Fitting a minibinder to a Streptomyces molybdenum cofactor biosynthesis protein

The site on this Streptomyces molybdenum cofactor biosynthesis protein posed a mixed chemical problem: strands offering backbone hydrogen bonds, greasy patches to cover, and many arginines that would be costly to bury without partners. The starting 75-residue minibinder met it with one strand and three helices.

Target sequence: MSQVEVRRHLGIVGDRYFAQPAHRDASVTIMAVESLPLGINPSVDLRQTRRNILLRGVDIDSYIGWVIELDSGNGPVALGVNRAARPCAWMDAVIGPGAQRALRGKGGVRCTPLSNGVIQVGKARFRVVEQLISGNAASRRRHS

Starting binder sequence: QEDLELYIPDNEGALEFLRSLVLDDPERYRRAYRQIKEAVEAYRRSGDESEEVREEIEGDEEILREMEEIERERQ

Predicted complex (target, then binder):
């Protein structure tokens, strides 16, 4: 139902990318609800995104290169935000023509969990922790 | 800290959408399959080896396999 268990460096328990070596840096996908291409299809179903988590209230794409925390009531879960999750051809096919282009640069991010925890639907707190040490971010932005 | 709303879409929902679509609008189902397949082929011809593109292709190939399985089950 409304929550997932997250394991450090492995991903979301029960997800198809959980504990897959090829997806270690990309096991959790997060997209901003504000990125949904409602101008193309006002009835977009969140399930059509094929993202693990959607967030309303943060420009998550701007945090590539950072460690963030999400705390949905079960303590903080730290996530390394590694790179963009490119919108795929599925988006045009399912949402409507132009959706893939409309999501360019805002189709979400691929993350790895840096701590164990539970993430649940509802209110959550977001915090920027630190920059990722291991690389140059694809985009750099000021963060509070 | 900022207060957000967090959603966890049911990943099985994409399969449910496809199962409804194949019944309700089989021509649209076929067009979607062809469109995704052509996009994957175009990316492979481009020679782009970036992780982002590889991950995009992988996602689209998963969709194609699911659509093929759904079609097989329906027939």
């Amino acid at each position: 139902m409304s929550q997932v268990e997250v394991r450090r460096h492995l991903g979301i328990v029960g997800d198809r990318y959980f504990a897959q070596p090829a997806h270690r840096d990309a096991s959790v996908t997060i997209m901003a609800v504000e990125s949904l291409p409602l101008g193309i299809n006002p009835s977009v179903d969140l399930r059509q995104t094929r993202r693990n988590i959607l967030l309303r209230g943060v420009d998550i794409d701007s945090y590539i290169g950072w460690v963030i925390e999400l705390d949905s009531g079960n303590g903080p879960v730290a996530l390394g935000v590694n790179r963009a999750a490119r919108p795929c051809a599925w988006m045009d096919a399912v949402i409507g023509p132009g959706a893939q282009r409309a999501l360019r640069g805002k189709g979400g991010v691929r993350c790895t969990p840096l701590s164990n925890g539970v993430i649940q639907v509802g209110k959550a707190r977001f915090r920027v922790v630190e920059q990722l040490i291991s690389g140059n971010a694809a985009s750099r932005r000021r963060h509070s | 800290q900022e207060d957000l709303e967090l959603y966890i879409p049911d990943n099985e929902g994409a399969l449910e959408f496809l199962r409804s679509l194949v019944l309700d609008d089989p021509e649209r189902y076929r067009r979607a399959y062809r469109q995704i397949k052509e996009a994957v082929e175009a990316y492979r011809r481009s020679g782009d080896e970036s992780e982002e593109v590889r991950e995009e292709i992988e996602g689209d190939e998963e969709i194609l396999r699911e659509m093929e399985e759904i079609e097989r089950e329906r027939q």

All structures and binding effects here were computed, and none was tested experimentally. Each variant was built from and compared with the incumbent, the best design up to that point. Mutations always refer to the binder.

1. D10I and G59Q together improved the modelled interface. D10 had only grazed target R47, whereas I10 packed against target V4. In the third helix, Q59 traded glycine's backbone hydrogen bond to target R50 for bonds to the target's R110 and R86 backbone, and lay against its C88. Either gain could have been responsible, and both mutations were kept.

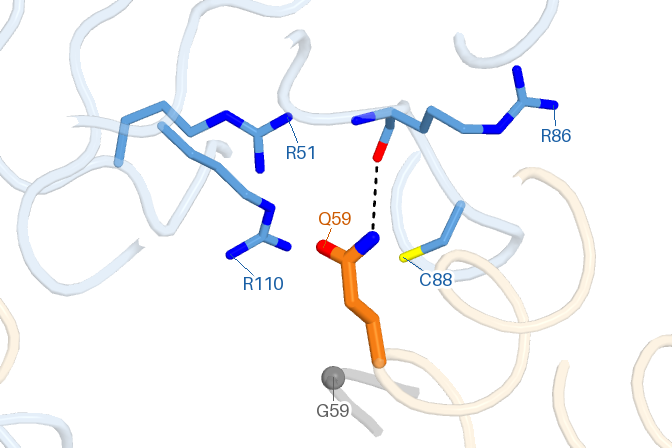
G59Q, with the old residue in gray, the new side chain in orange and target R51, R86, C88 and R110 in blue. Only one of the repeated predictions is pictured each time, with dashes for its possible hydrogen bonds; the text follows the consensus of the predictions, so the two can differ.

2. Q1H with L4Q left the prediction essentially unchanged, so the incumbent stayed. H1 gave up a hydrogen bond to target R125. Q4 lost packing against target L55 and F126 but retained its backbone pairing with target A124, which may explain the tolerance.

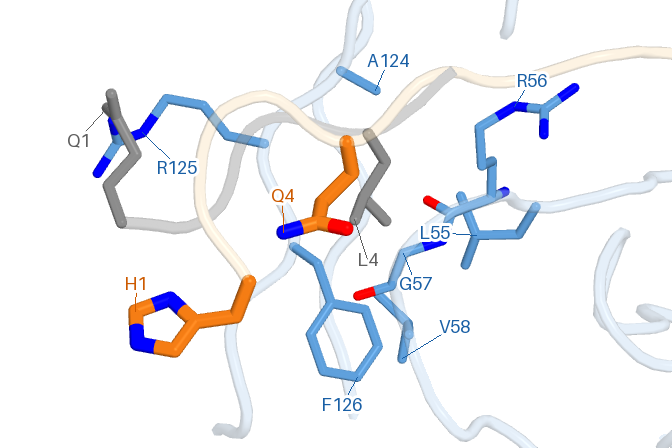
Q1H and L4Q beside target L55, V58, A124, R125 and F126.

3. For Q1R plus E16M, the predicted effect was negative. R1 left target R125 for target F126, perhaps through charge repulsion, while M16 found no stable partner where glutamate had brushed target R47. Since losing the R125 bond had been tolerated in variant 2, that loss alone was a poor explanation.

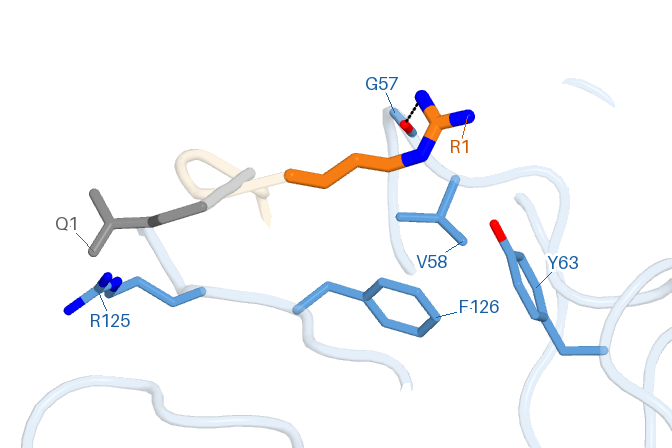
Q1R near target V58, Y63, R125 and F126.

4. With E16Q and E55Q, the modelled interface deteriorated. Position 16 remained marginal, but neutralizing E55 removed salt bridges to target R83 and R110. Glutamine has nearly the shape of glutamate, so the missing charge beside those arginines was the likelier cause.

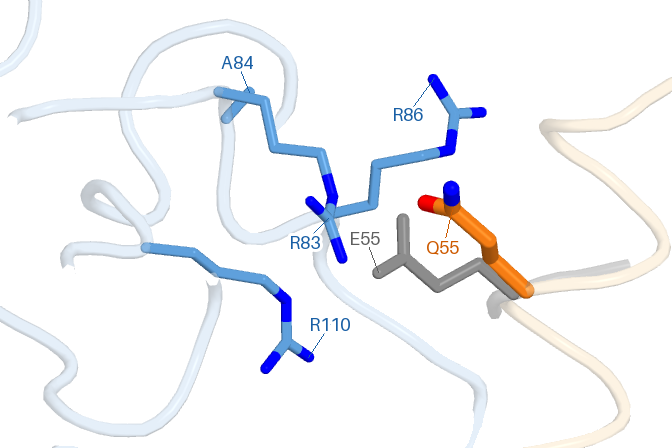
E55Q with target R83, A84, R86 and R110.

5. F17T and L21D had a strongly negative predicted effect. F17 had spanned target R47, Q48, W90 and V94; threonine reached only R47. D21 hydrogen-bonded to target Q48 but abandoned leucine's contact with W90. The new polar bond apparently could not repay the loss of two hydrophobic side chains around the tryptophan.

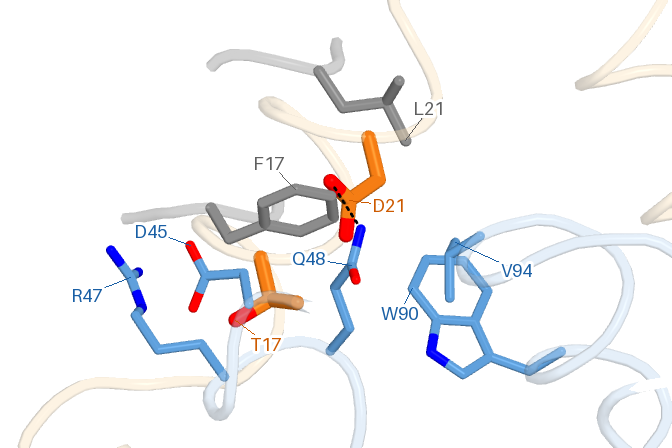
F17T and L21D facing target R47, Q48, W90 and V94.

6. A14D combined with I63M made the modelled interface deteriorate. D14 added a salt bridge to target R50, and M63 touched target R50 and W90 just as isoleucine had. These local contacts did not explain the result, although binder E5 lost its salt bridge to target R56 elsewhere.

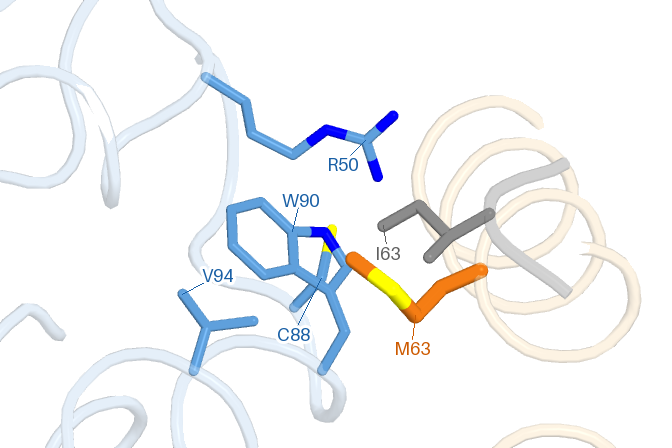
I63M among target R50, C88, W90 and V94.

7. After Y7H and M67Y, the modelled interface deteriorated sharply. Y7 had packed against the target's V33, L46 and L54 and hydrogen-bonded to its R56 and L54 backbone; histidine retained only L46. Y67 lost methionine's contact with target W90. The binder shifted and shed backbone bonds at its E2 and L4, suggesting that the strand had loosened.

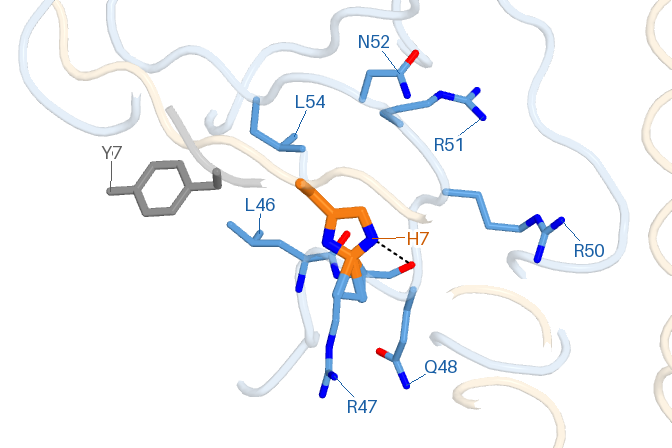
Y7H near target L46, N52 and L54, with the old binder superimposed on the new pose.

8. The predicted effect of D3E with E62Y was strongly negative. Position 3 hardly engaged the target in either form. E62, however, had made a salt bridge to target R16 and a hydrogen bond to target Y17, while tyrosine merely rested against R16. Losing that carboxylate probably mattered more.

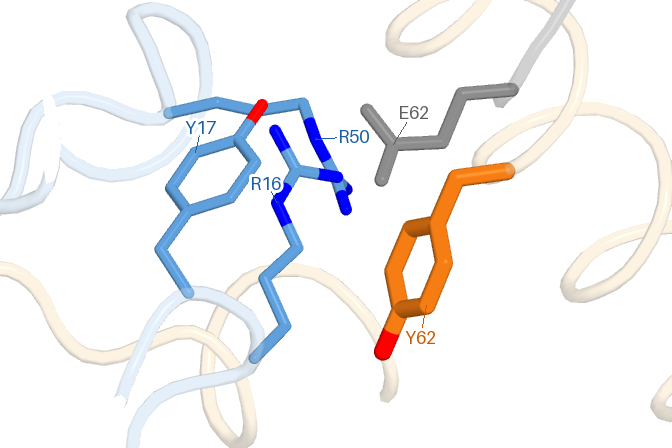
E62Y alongside target R16, Y17 and R50.

9. E56D and E62L gave a negative predicted effect. The shorter D56 kept a salt bridge to target R86 but no longer reached target R104, Q100 or C88. L62 still touched target Y17, without the hydrogen bond or the bridge to target R16. This again pointed to an acid at 62, though the two mutations were not separated.

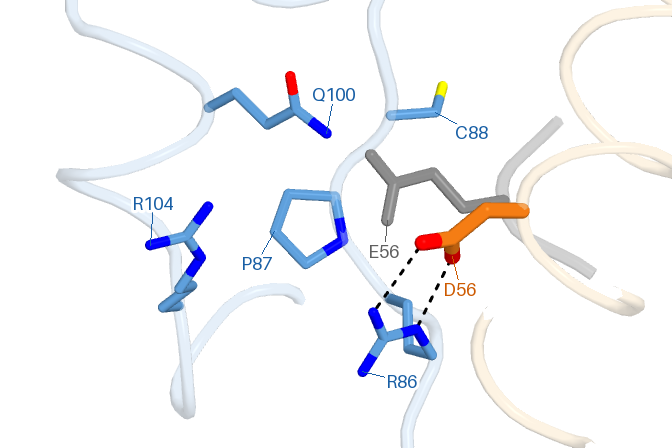
E56D with target R86, C88, Q100 and R104.

10. A32K plus E55W caused the modelled interface to deteriorate severely, and the binder could no longer be placed reliably. In the incumbent, A32 had sat just within reach of target A93, and E55 had bridged target R83 and R110. Added bulk and lost charge pairing were plausible causes, but there were no trustworthy new contacts to check.

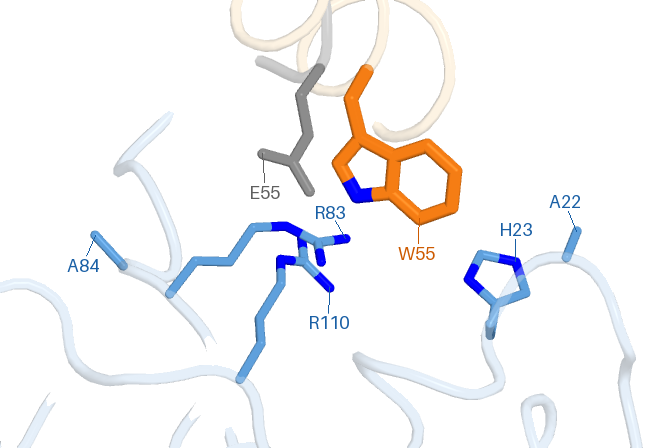
E55W overlaid on the earlier design's pose, near target H23, R83 and R110.

11. P9G alone had a positive predicted effect and became the incumbent. Proline had packed against target L46, R47 and L54, but it lacks an amide hydrogen to donate. Glycine formed a backbone hydrogen bond with L54, and the strand pairing slid by two residues: binder E2 moved from target F126 to V128, and binder L4 from target A124 to F126. Removing the ring seemingly allowed a better register, worth more than the packing it cost.

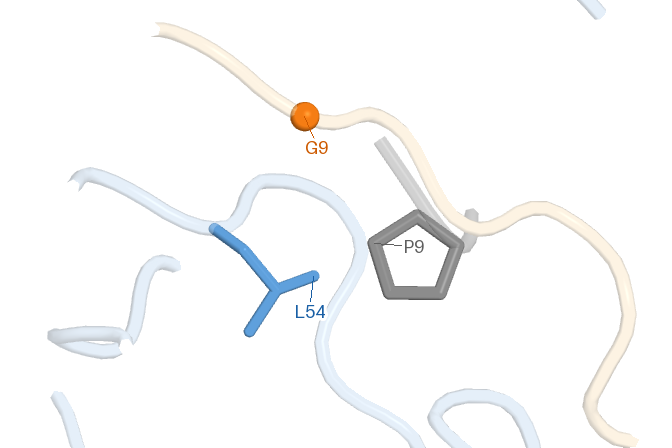
P9G beside target L54, with the old binder superimposed on the new pose.

12. Q35A made the modelled interface deteriorate greatly. Glutamine in the second helix had leaned on target A93, while alanine made no lasting contact; the backbone bond between binder E2 and target V128 also disappeared. This single mutation showed that position 35 mattered to the prediction, although such modest contact changes hardly accounted for the size of the drop.

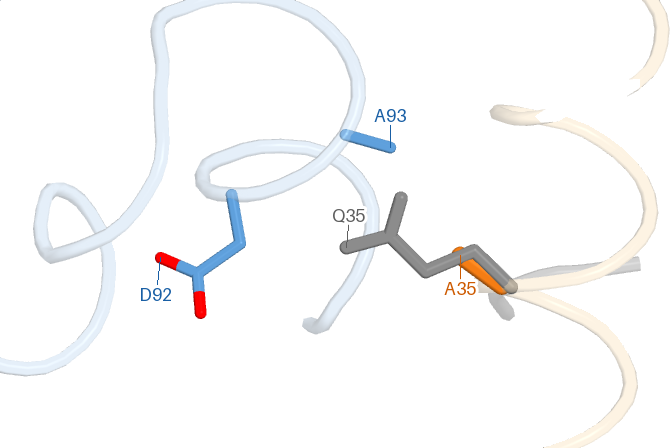
Q35A next to target D92 and A93.

13. E2V together with D3E was negative in predicted effect. V2 preserved the backbone bond to target V128, and E3 preserved the salt bridge that D3 now made with target R125. The contacts offered no clear reason for the decline.

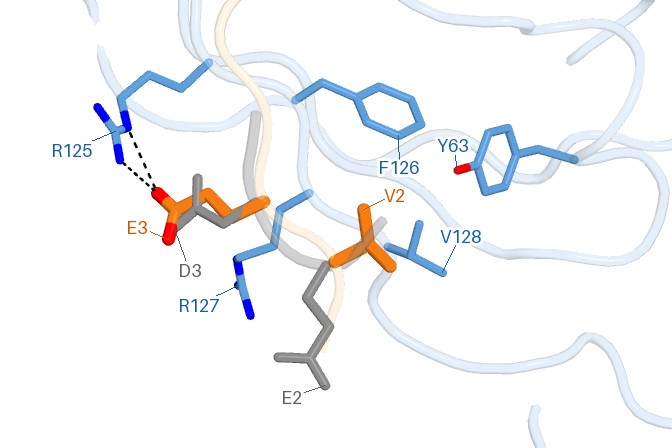
E2V and D3E along target R125, F126, R127 and V128.

14. With G13E, the modelled interface deteriorated. Glutamate packed against target R47, which glycine had scarcely touched, but binder E2 lost its bond to target V128 and binder I8 came away from target L55. The loop may have needed glycine's conformational freedom to seat the neighbouring strand.

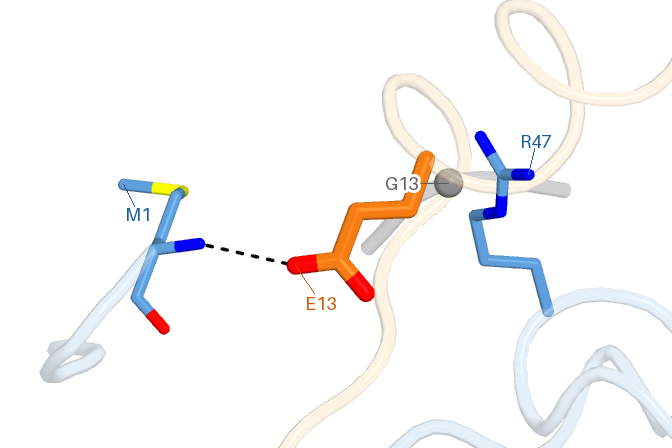
G13E near target M1 and R47.

15. L6F and S20E were about neutral in the prediction and were not carried forward. F6 kept its backbone pairing with target A124 while exchanging contact with target L55 for R125. E20 turned a glancing contact with target R47 into a salt bridge. Losses at binder E2, L4 and I8 may have cancelled any gain.

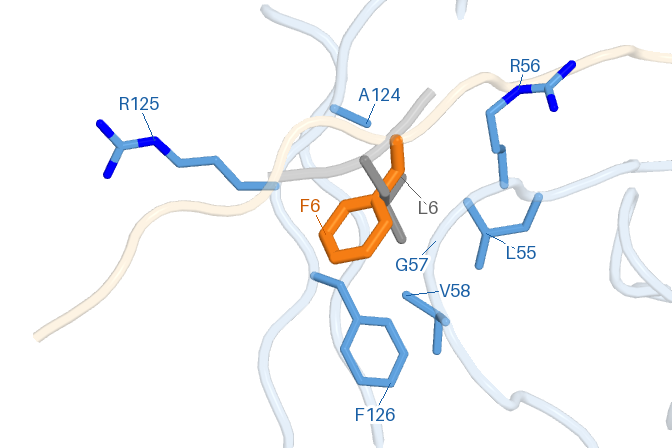
L6F among target L55, V58, A124, R125 and F126.

16. F17Y with E56I improved the modelled interface, and both were kept. Binder Y17 retained phenylalanine's packing against the target's R47, Q48 and W90, swapped V94 for D45, and added a hydrogen bond to Q48. I56 stayed against target C88 but gave up the hydrogen bond to target Q100, which binder Y43 took over. An aromatic ring with a polar tip plausibly suited this mixed patch, though either mutation could have supplied the benefit.

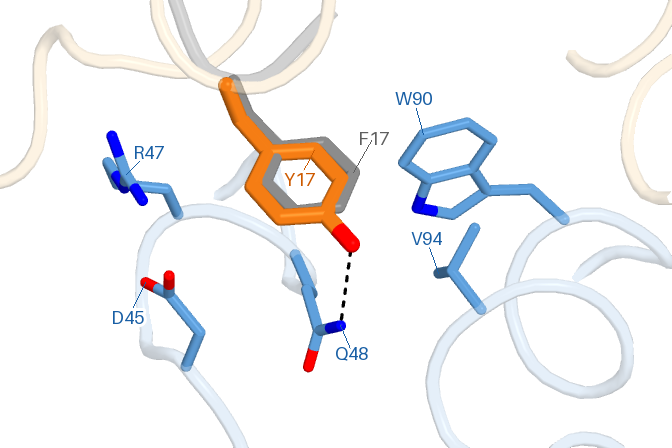
F17Y facing target D45, R47, Q48, W90 and V94.

Variant 16 was the best design overall, carrying P9G, D10I, F17Y, E56I and G59Q. Its interface was modelled with confidence and was predicted to be far better than the starting one.

Final binder sequence: QEDLELYIGINEGALEYLRSLVLDDPERYRRAYRQIKEAVEAYRRSGDESEEVREIIEQDEEILREMEEIERERQ

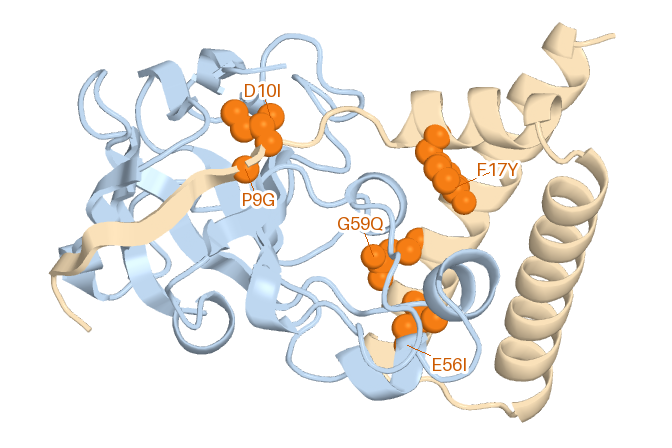
The final complex, with the target in pale blue, the binder in pale orange and side chains that differ from the start as orange spheres.

For this target, the predictions favored a binder strand paired with the target backbone at L54, R56 and G122 to V128. Glycine at binder position 9 suited that pairing better than proline. Hydrophobic side chains at 4, 6, 8 and 10 and tyrosine at 7 lined the strand, with some latitude at 4 and 6, and glycine was preferred over glutamate at loop position 13.

On the helices, the models favored an aromatic residue at binder position 17, joined by L18, I36 and I63 around target W90. They also favored glutamine at 35 against target A93, glutamine at 59 for hydrogen bonding, and acids at 55 and 62 on the arginine-rich face, whereas 56 could be nonpolar. Most of these preferences came from paired mutations and remained inferences. The predictions argued against stripping hydrophobic cover from target W90, trimming binder Q35, replacing the acids at 55 and 62, or accepting a new side-chain contact at the expense of strand pairing.